Biochemist: How does an antibody grip a site made mostly of loops, where greasy side chains sit among acids, histidines and exposed backbone? The target is the ferredoxin subunit of bacterial biphenyl dioxygenase.

Target sequence: MKFTRVCDRRDVPEGEALKVESGGTSVAIFNVDGELFATQDRCTHGDWSLSDGGYLEGDVVECSLHMGKFCVRTGKVKSPPPCEALKIFPIRIEDNDVLVDFEAGYLAP

Starting antibody Fv: VH: QITLKESGPTLVKPTQTLTLTCTFSGFSSDTSGLFLSWIRQPPGKALEWLASIDRRNKAHYNPSLKSRLTVTKDTSKNQVVLTMTNMDPVDTATYYCARMEIGYFDYWGQGTLVTVSS VL: DIQMTQSPSSLSTSVGDRVTITCRASQDIRDLAAWYQQKPGKAPKLLIYDADTLESGVASRFSGSGSGTDFTFTISSLQPEDVATYFCQQYYSQPFTFGQGTKLEIK

In silico complex, binder last:
Amino acid sequence: MKFTRVCDRRDVPEGEALKVESGGTSVAIFNVDGELFATQDRCTHGDWSLSDGGYLEGDVVECSLHMGKFCVRTGKVKSPPPCEALKIFPIRIEDNDVLVDFEAGYLAP
Amino acid sequence: QITLKESGPTLVKPTQTLTLTCTFSGFSSDTSGLFLSWIRQPPGKALEWLASIDRRNKAHYNPSLKSRLTVTKDTSKNQVVLTMTNMDPVDTATYYCARMEIGYFDYWGQGTLVTVSS
Amino acid sequence: DIQMTQSPSSLSTSVGDRVTITCRASQDIRDLAAWYQQKPGKAPKLLIYDADTLESGVASRFSGSGSGTDFTFTISSLQPEDVATYFCQQYYSQPFTFGQGTKLEIK
Repeated sequence: MKFTRVCDRRDVPEGEALKVESGGTSVAIFNVDGELFATQDRCTHGDWSLSDGGYLEGDVVECSLHMGKFCVRTGKVKSPPPCEALKIFPIRIEDNDVLVDFEAGYLAP
Repeated sequence: QITLKESGPTLVKPTQTLTLTCTFSGFSSDTSGLFLSWIRQPPGKALEWLASIDRRNKAHYNPSLKSRLTVTKDTSKNQVVLTMTNMDPVDTATYYCARMEIGYFDYWGQGTLVTVSS
Repeated sequence: DIQMTQSPSSLSTSVGDRVTITCRASQDIRDLAAWYQQKPGKAPKLLIYDADTLESGVASRFSGSGSGTDFTFTISSLQPEDVATYFCQQYYSQPFTFGQGTKLEIK
């Protein structure tokens, strides 16, 4: 496990998302009711940023370009056109520091 | 009933800032998956996507032109405004306002030719 | 940036002929390609999206196919009103990019 500090927890207000990058890997951090979740930033259908070009409603992010929906907790597809789940990433908060392990992206079971 | 219409100057001098307004009707700009977009076409050349703005007023720009472009949307007036700084004769083109549906452009304005010349 | 390369650049053929225009993407764009018709002095008109889906109100003689990097646009039987420039577009990734166009004329 190799956690990297990426931001302050206050940089991701409730209902919002933030893109963070390390080593060529882009991760989207979503705030759902005060809890943070991390997924790959790019939609699996087309090359579109979910943090910059997505709409978060509850724990579901919609790709604004291609209209696909994903659960941000698990990365699972909630609606077409995507058929592939998002990778999710280990995330934790230490005091006000948000940390992500950019090397440990995985598909939820 | 869906319409988009571009308005603004047709002649601009080099180094000046171009401001174009798109007035649209017949649809809500608050619909998920719809963007209002600016595309240009130099005479006899390929179309070039400039920018798009989504339902939450987040703009997306062609990286090659990002430093020169600003797009804003006024939903109460049904208008989208493009500003392009430091115009040059190579920027002479027909400028289109278009509605983008999931990445493709299903409705277009008639376009306005902007000539950049001394 | 993803380049969209069309061929041929121009084509002259007869009413009733089958017309085929191709577009090659510089990388895999899945099926995220569209085709447009543009008549002189007019705005483009969307004909096909998602590589093979006909836009509502577009004549059935127009069709598209392909995925990945190679895309084909077909007019099954050319009509006089089809004289125009046709071009492809990818929307897999920003910036969205267009082919240079194929000018279609009648002999």

Structural biologist: It must cover the greasy surface while satisfying the polar groups. Every structure and outcome here is a model's prediction, not an experimental result. Numbering is sequential along each chain; HC and LC mark the antibody's heavy and light chains, and unmarked residues are the target's.

Biochemist: Does HC Phe35Tyr/Met100Glu help or hurt?

Structural biologist: It hurts predicted binding. HC Phe35 rests against Trp48, Ser64 and Leu65, while HC Met100 grazes Leu65. The variant has no reliable pose. Polarity beside that leucine may be costly, but neither mutation is tested alone.

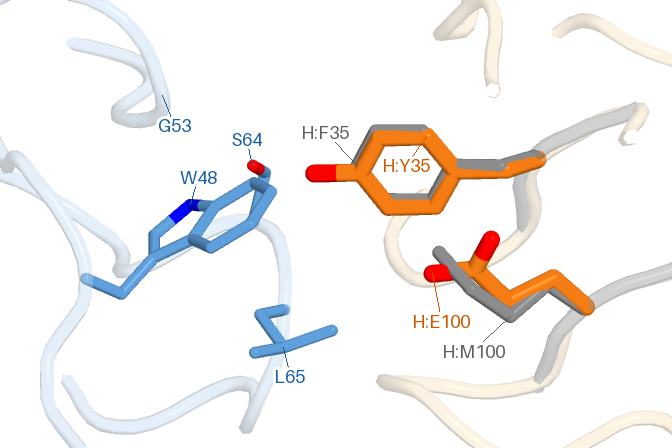
HC Phe35Tyr/Met100Glu overlaid on the earlier pose, with old side chains gray, new ones orange, and target Trp48, Ser64 and Leu65 blue. Dashes in these pictures mark polar contacts in a single prediction; some don't hold up in repeat predictions, and the text doesn't count them.

Biochemist: Does HC Arg56Glu tighten or loosen the modelled complex?

Structural biologist: Neither, so the starting design remains the incumbent, our best so far. Both side chains lean on Tyr55, suggesting charge matters little here in this pose. HC Arg55 gains a salt bridge to Glu62, while HC Phe35 leaves Trp48.

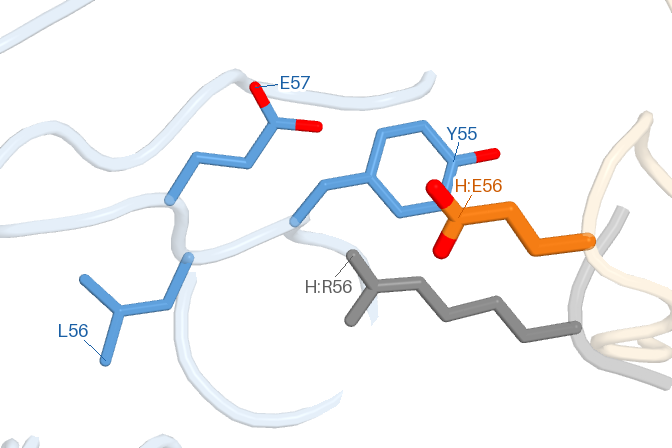
HC Arg56Glu beside Tyr55, Leu56 and Glu57.

Biochemist: True or false: HC Gly103Asp binds less tightly than the incumbent.

Structural biologist: True, by prediction. HC Gly103 just brushes Leu65. A carboxylate may suit that hydrophobic neighbour poorly, though the variant's placement is uncertain.

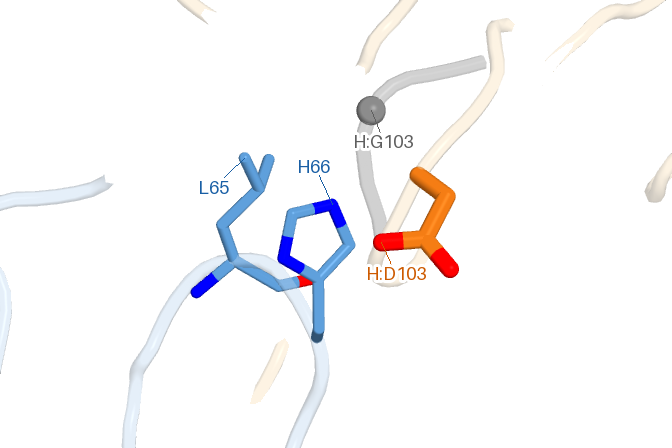
HC Gly103Asp overlaid on the earlier pose near Leu65 and His66.

Biochemist: Does HC Gly33Leu/Asp54Pro hold on more tightly?

Structural biologist: Seemingly not; its modelled grip loosens. HC Gly33 skims Ser64 and Met67, and HC Asp54 meets Tyr55. Leucine might crowd the site or proline distort its loop, but no dependable pose settles this.

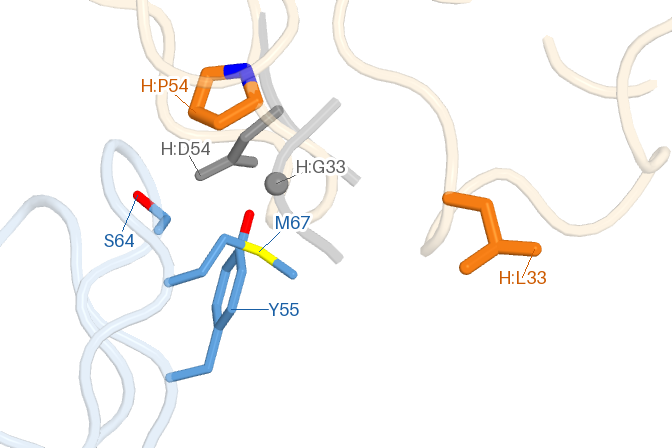
HC Gly33Leu/Asp54Pro overlaid on the earlier pose near Tyr55, Ser64 and Met67.

Biochemist: Does LC Tyr91Arg disrupt association?

Structural biologist: No, computed association is essentially unaffected, and the incumbent stays. LC Tyr91 hydrogen-bonds to His66 through its backbone. Arginine also bonds to His66 and lies against it, but HC Ile102 loses that histidine, perhaps an even trade.

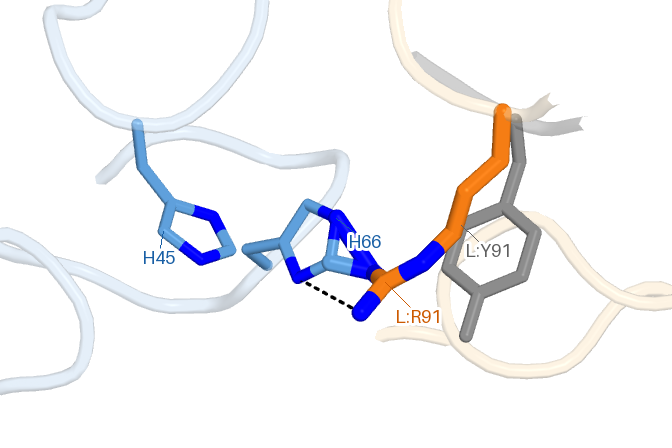
LC Tyr91Arg beside His45 and His66.

Biochemist: Compared with the incumbent, does HC Arg55Met with LC Ser93Tyr improve binding?

Structural biologist: No, predicted binding declines. HC Arg55 contacts Tyr55, and LC Ser93 hydrogen-bonds to Asp47. Tyrosine may be too long to replace that bond, but the new contacts are unresolved and either mutation could be responsible.

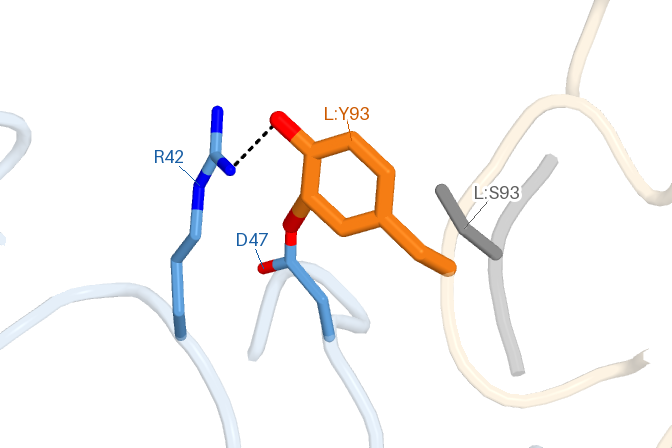
LC Ser93Tyr beside Arg42 and Asp47.

Biochemist: Does HC Lys58Glu help or hurt?

Structural biologist: It helps in the model and becomes the incumbent. The pose shifts, and this position trades Asp52 for Tyr55. HC Arg55 leaves Tyr55 and pairs with Glu62; HC Phe35 leaves Trp48 and Ser64, joining HC Asp54 on Met67. The benefit may come from the whole rearrangement.

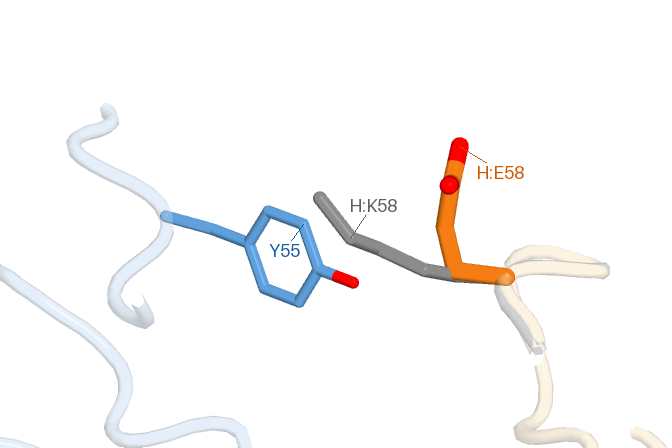
HC Lys58Glu near Tyr55, with the old binder overlaid on the new pose.

Biochemist: Does HC Asp54Phe/Arg56Trp with LC Tyr91Thr/Tyr92Lys tighten or loosen the complex?

Structural biologist: It greatly loosens the modelled complex, leaving no trustworthy pose. In the incumbent, HC Asp54 hydrogen-bonds to Tyr55, and HC Arg56 forms salt bridges with Glu57 and Glu62. The backbones of LC Tyr91 and LC Tyr92 bond to His66 and Asp47, respectively. Losing the HC polar pairings plausibly contributes, but four mutations obscure the cause.

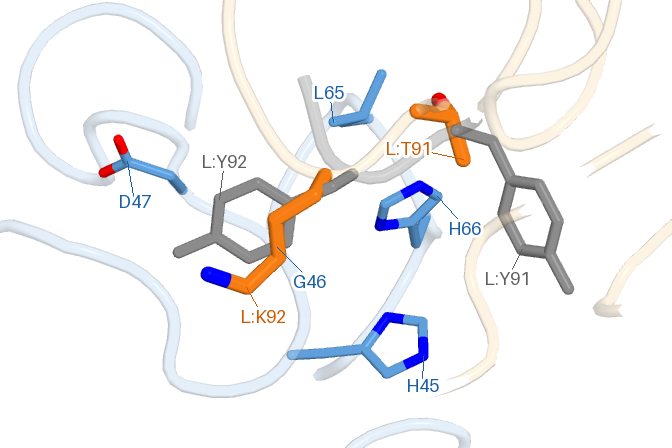
LC Tyr91Thr/Tyr92Lys near Gly46, Asp47 and His66.

Biochemist: True or false: HC Arg56Lys binds less tightly than the incumbent.

Structural biologist: True, as computed. Lysine keeps the charge but may not span Glu57 and Glu62 as arginine's broad guanidinium does. Its own contacts are uncertain.

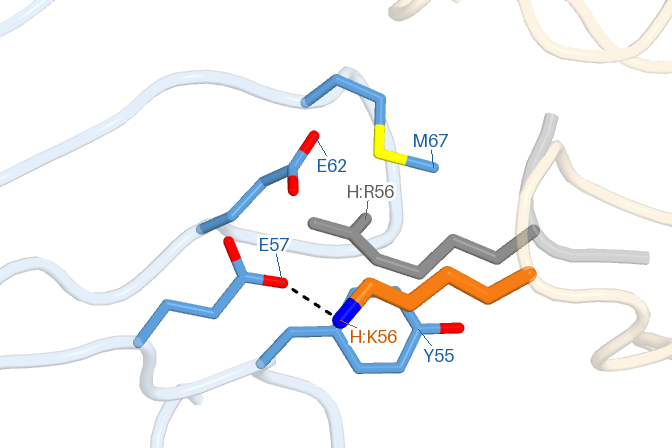
HC Arg56Lys near Tyr55, Glu57 and Glu62.

Biochemist: Does LC Asp31Glu hold on more tightly?

Structural biologist: Seemingly not; its predicted grip stays similar, and it is set aside. Neither acid contacts the target steadily, although LC Arg30 loses its hydrogen bond to the His45 backbone.

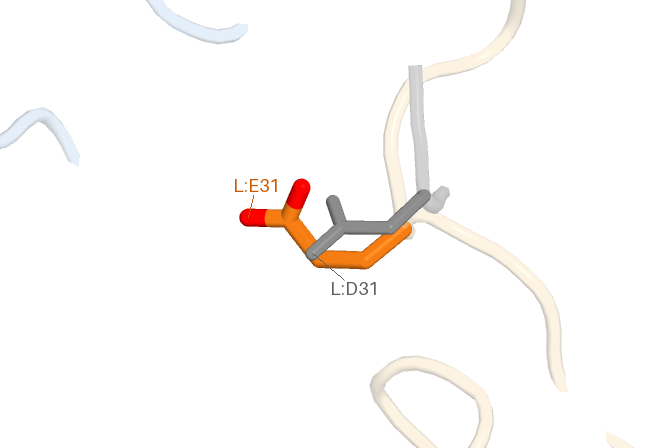
LC Asp31Glu, with no target residue close enough to draw.

Biochemist: Does HC His60Phe/Ile102Gly disrupt association?

Structural biologist: Yes, severely, in the prediction. HC His60 sits against Trp48 and Ser64, and HC Ile102 against His66 and Pro81. One mutation removes polarity and the other bulk; without a credible pose or single variants, their effects are inseparable.

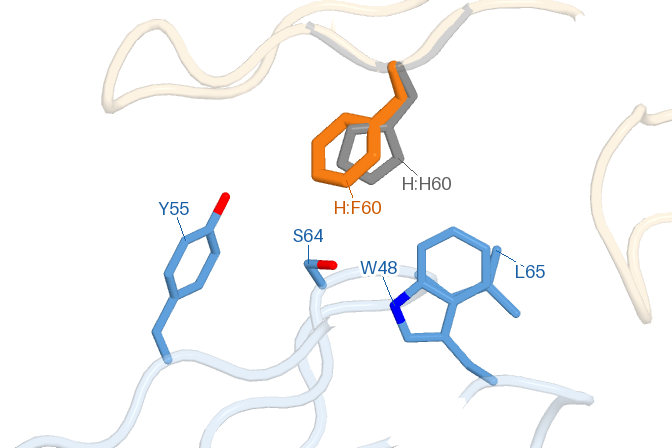
HC His60Phe overlaid on the earlier pose near Trp48 and Ser64.

Biochemist: Does HC Arg56Phe improve on the incumbent?

Structural biologist: No, computed binding declines sharply. Phenylalanine might cover Tyr55, but it cannot replace the salt bridges to Glu57 and Glu62. That is a likely explanation, though the variant cannot be placed reliably.

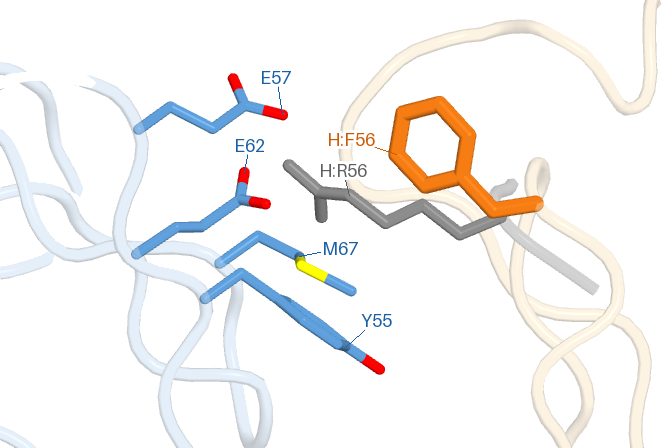
HC Arg56Phe overlaid on the earlier pose near Tyr55, Glu57 and Glu62.

Biochemist: Does HC Glu58Lys/Ile102Gly with LC Asp31Glu/Gln94Ala help or hurt?

Structural biologist: It helps predicted binding, and all four carry forward. In a shifted pose, the restored HC Lys58 leaves Tyr55 to hydrogen-bond with the Asp52 backbone. HC Gly102 replaces packing against His66 and Pro81 with a backbone bond to His66. LC Glu31 now bonds to His45, while LC Ala94 only grazes Trp48, where glutamine covers Trp48 and Leu65.

Elsewhere, HC Leu34 engages Trp48, Ser64 and Leu65, HC Phe35 and HC Asp54 leave Met67, and HC Arg55 escapes the like charge of Lys69. No single mutation can take the credit.

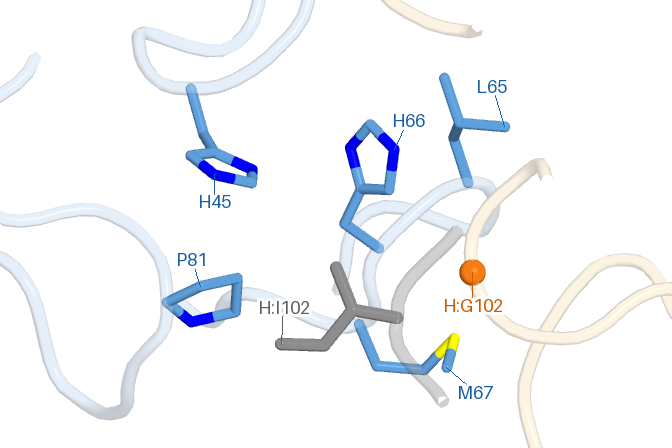
HC Ile102Gly near Leu65, His66 and Pro81.

Biochemist: Does HC Arg55Trp/Arg56Lys tighten or loosen the complex?

Structural biologist: It tightens the modelled complex and becomes the incumbent. HC Trp55 gives up the Glu62 salt bridge but spreads across Tyr55, Ser64 and Met67. HC Phe35 regains Trp48 and Ser64 as HC Leu34 withdraws. HC Lys56 keeps the Tyr55 contact, and may be tolerated now because the arginine it replaces no longer bridges the acids.

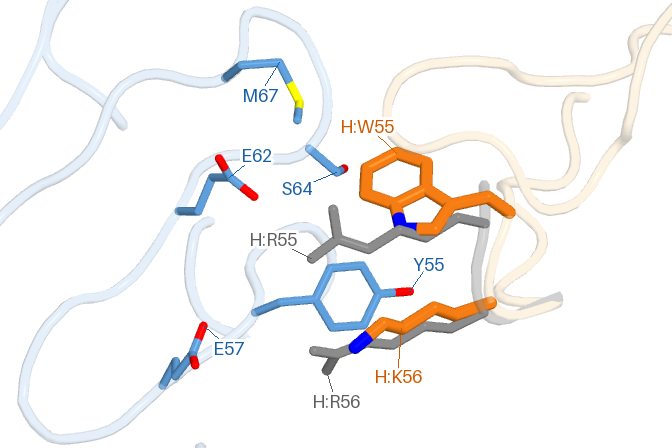
HC Arg55Trp/Arg56Lys near Tyr55, Glu62, Ser64 and Met67.

Biochemist: True or false: LC Tyr91His binds less tightly than the incumbent.

Structural biologist: False; it is predicted to bind more tightly and is kept. By now LC Tyr91 only brushes Leu65 and His66. Histidine restores the backbone bond to His66, and HC Gly102 gains a backbone-to-backbone bond with Leu65, although LC Ser93 loses its bond to Asp47. The smaller ring may let the loops settle closer.

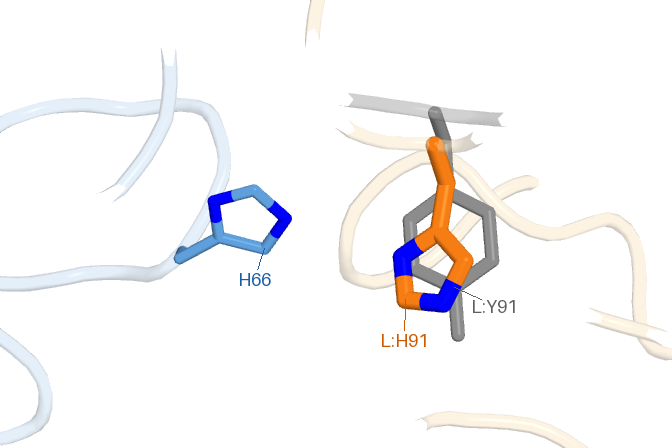
LC Tyr91His beside His66.

Biochemist: Does HC Gly33Ile hold on more tightly?

Structural biologist: Seemingly not; its computed grip loosens greatly. Isoleucine presses against Met67, which glycine hardly reaches, but the bond between HC Gly102 and Leu65 disappears. Added bulk may prop the interface apart.

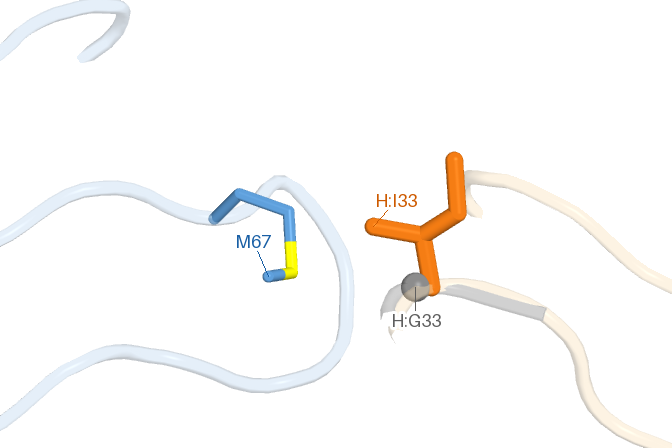
HC Gly33Ile beside Met67.

Biochemist: Which design is best overall?

Structural biologist: The one carrying HC Arg55Trp/Arg56Lys/Ile102Gly and LC Asp31Glu/Tyr91His/Gln94Ala. It is predicted to bind far better than the start, with a confidently modelled interface.

Its sequences: VH: QITLKESGPTLVKPTQTLTLTCTFSGFSSDTSGLFLSWIRQPPGKALEWLASIDWKNKAHYNPSLKSRLTVTKDTSKNQVVLTMTNMDPVDTATYYCARMEGGYFDYWGQGTLVTVSS VL: DIQMTQSPSSLSTSVGDRVTITCRASQDIRELAAWYQQKPGKAPKLLIYDADTLESGVASRFSGSGSGTDFTFTISSLQPEDVATYFCQQHYSAPFTFGQGTKLEIK

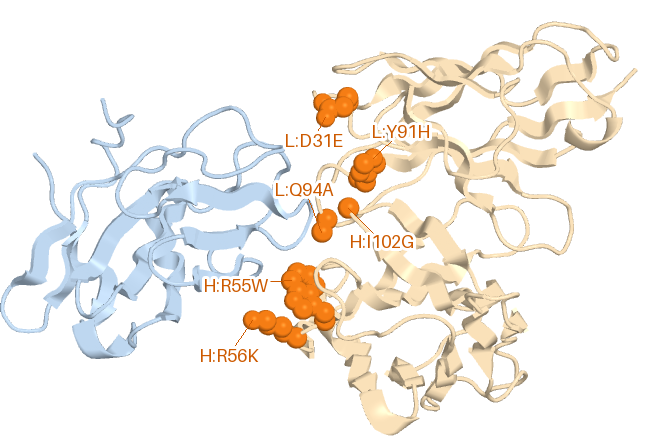
The final complex, with the target pale blue, the binder pale orange, and side chains differing from the start as orange spheres.

Biochemist: What does this target want from a binder?

Structural biologist: The predictions favor aromatic cover: HC Trp55 over Tyr55 and Met67, with HC Phe35, HC His60 and LC Phe96 around Trp48. They also favor backbone hydrogen bonds, from tiny HC Gly102 to Leu65 and His66, compact LC His91 to His66, and LC Tyr92 to Asp47. Long basic side chains complete the site, with LC Arg30 pairing with Glu84 and HC Lys58 meeting Asp52.

They disfavor bulk at HC position 33, an acid at HC position 103, and replacing HC Arg56 while it bridges Glu57 and Glu62. Context matters, however: HC Arg56Lys and HC Ile102Gly each appear in both losing and winning variants, so judge a mutation together with its neighbours and its pose.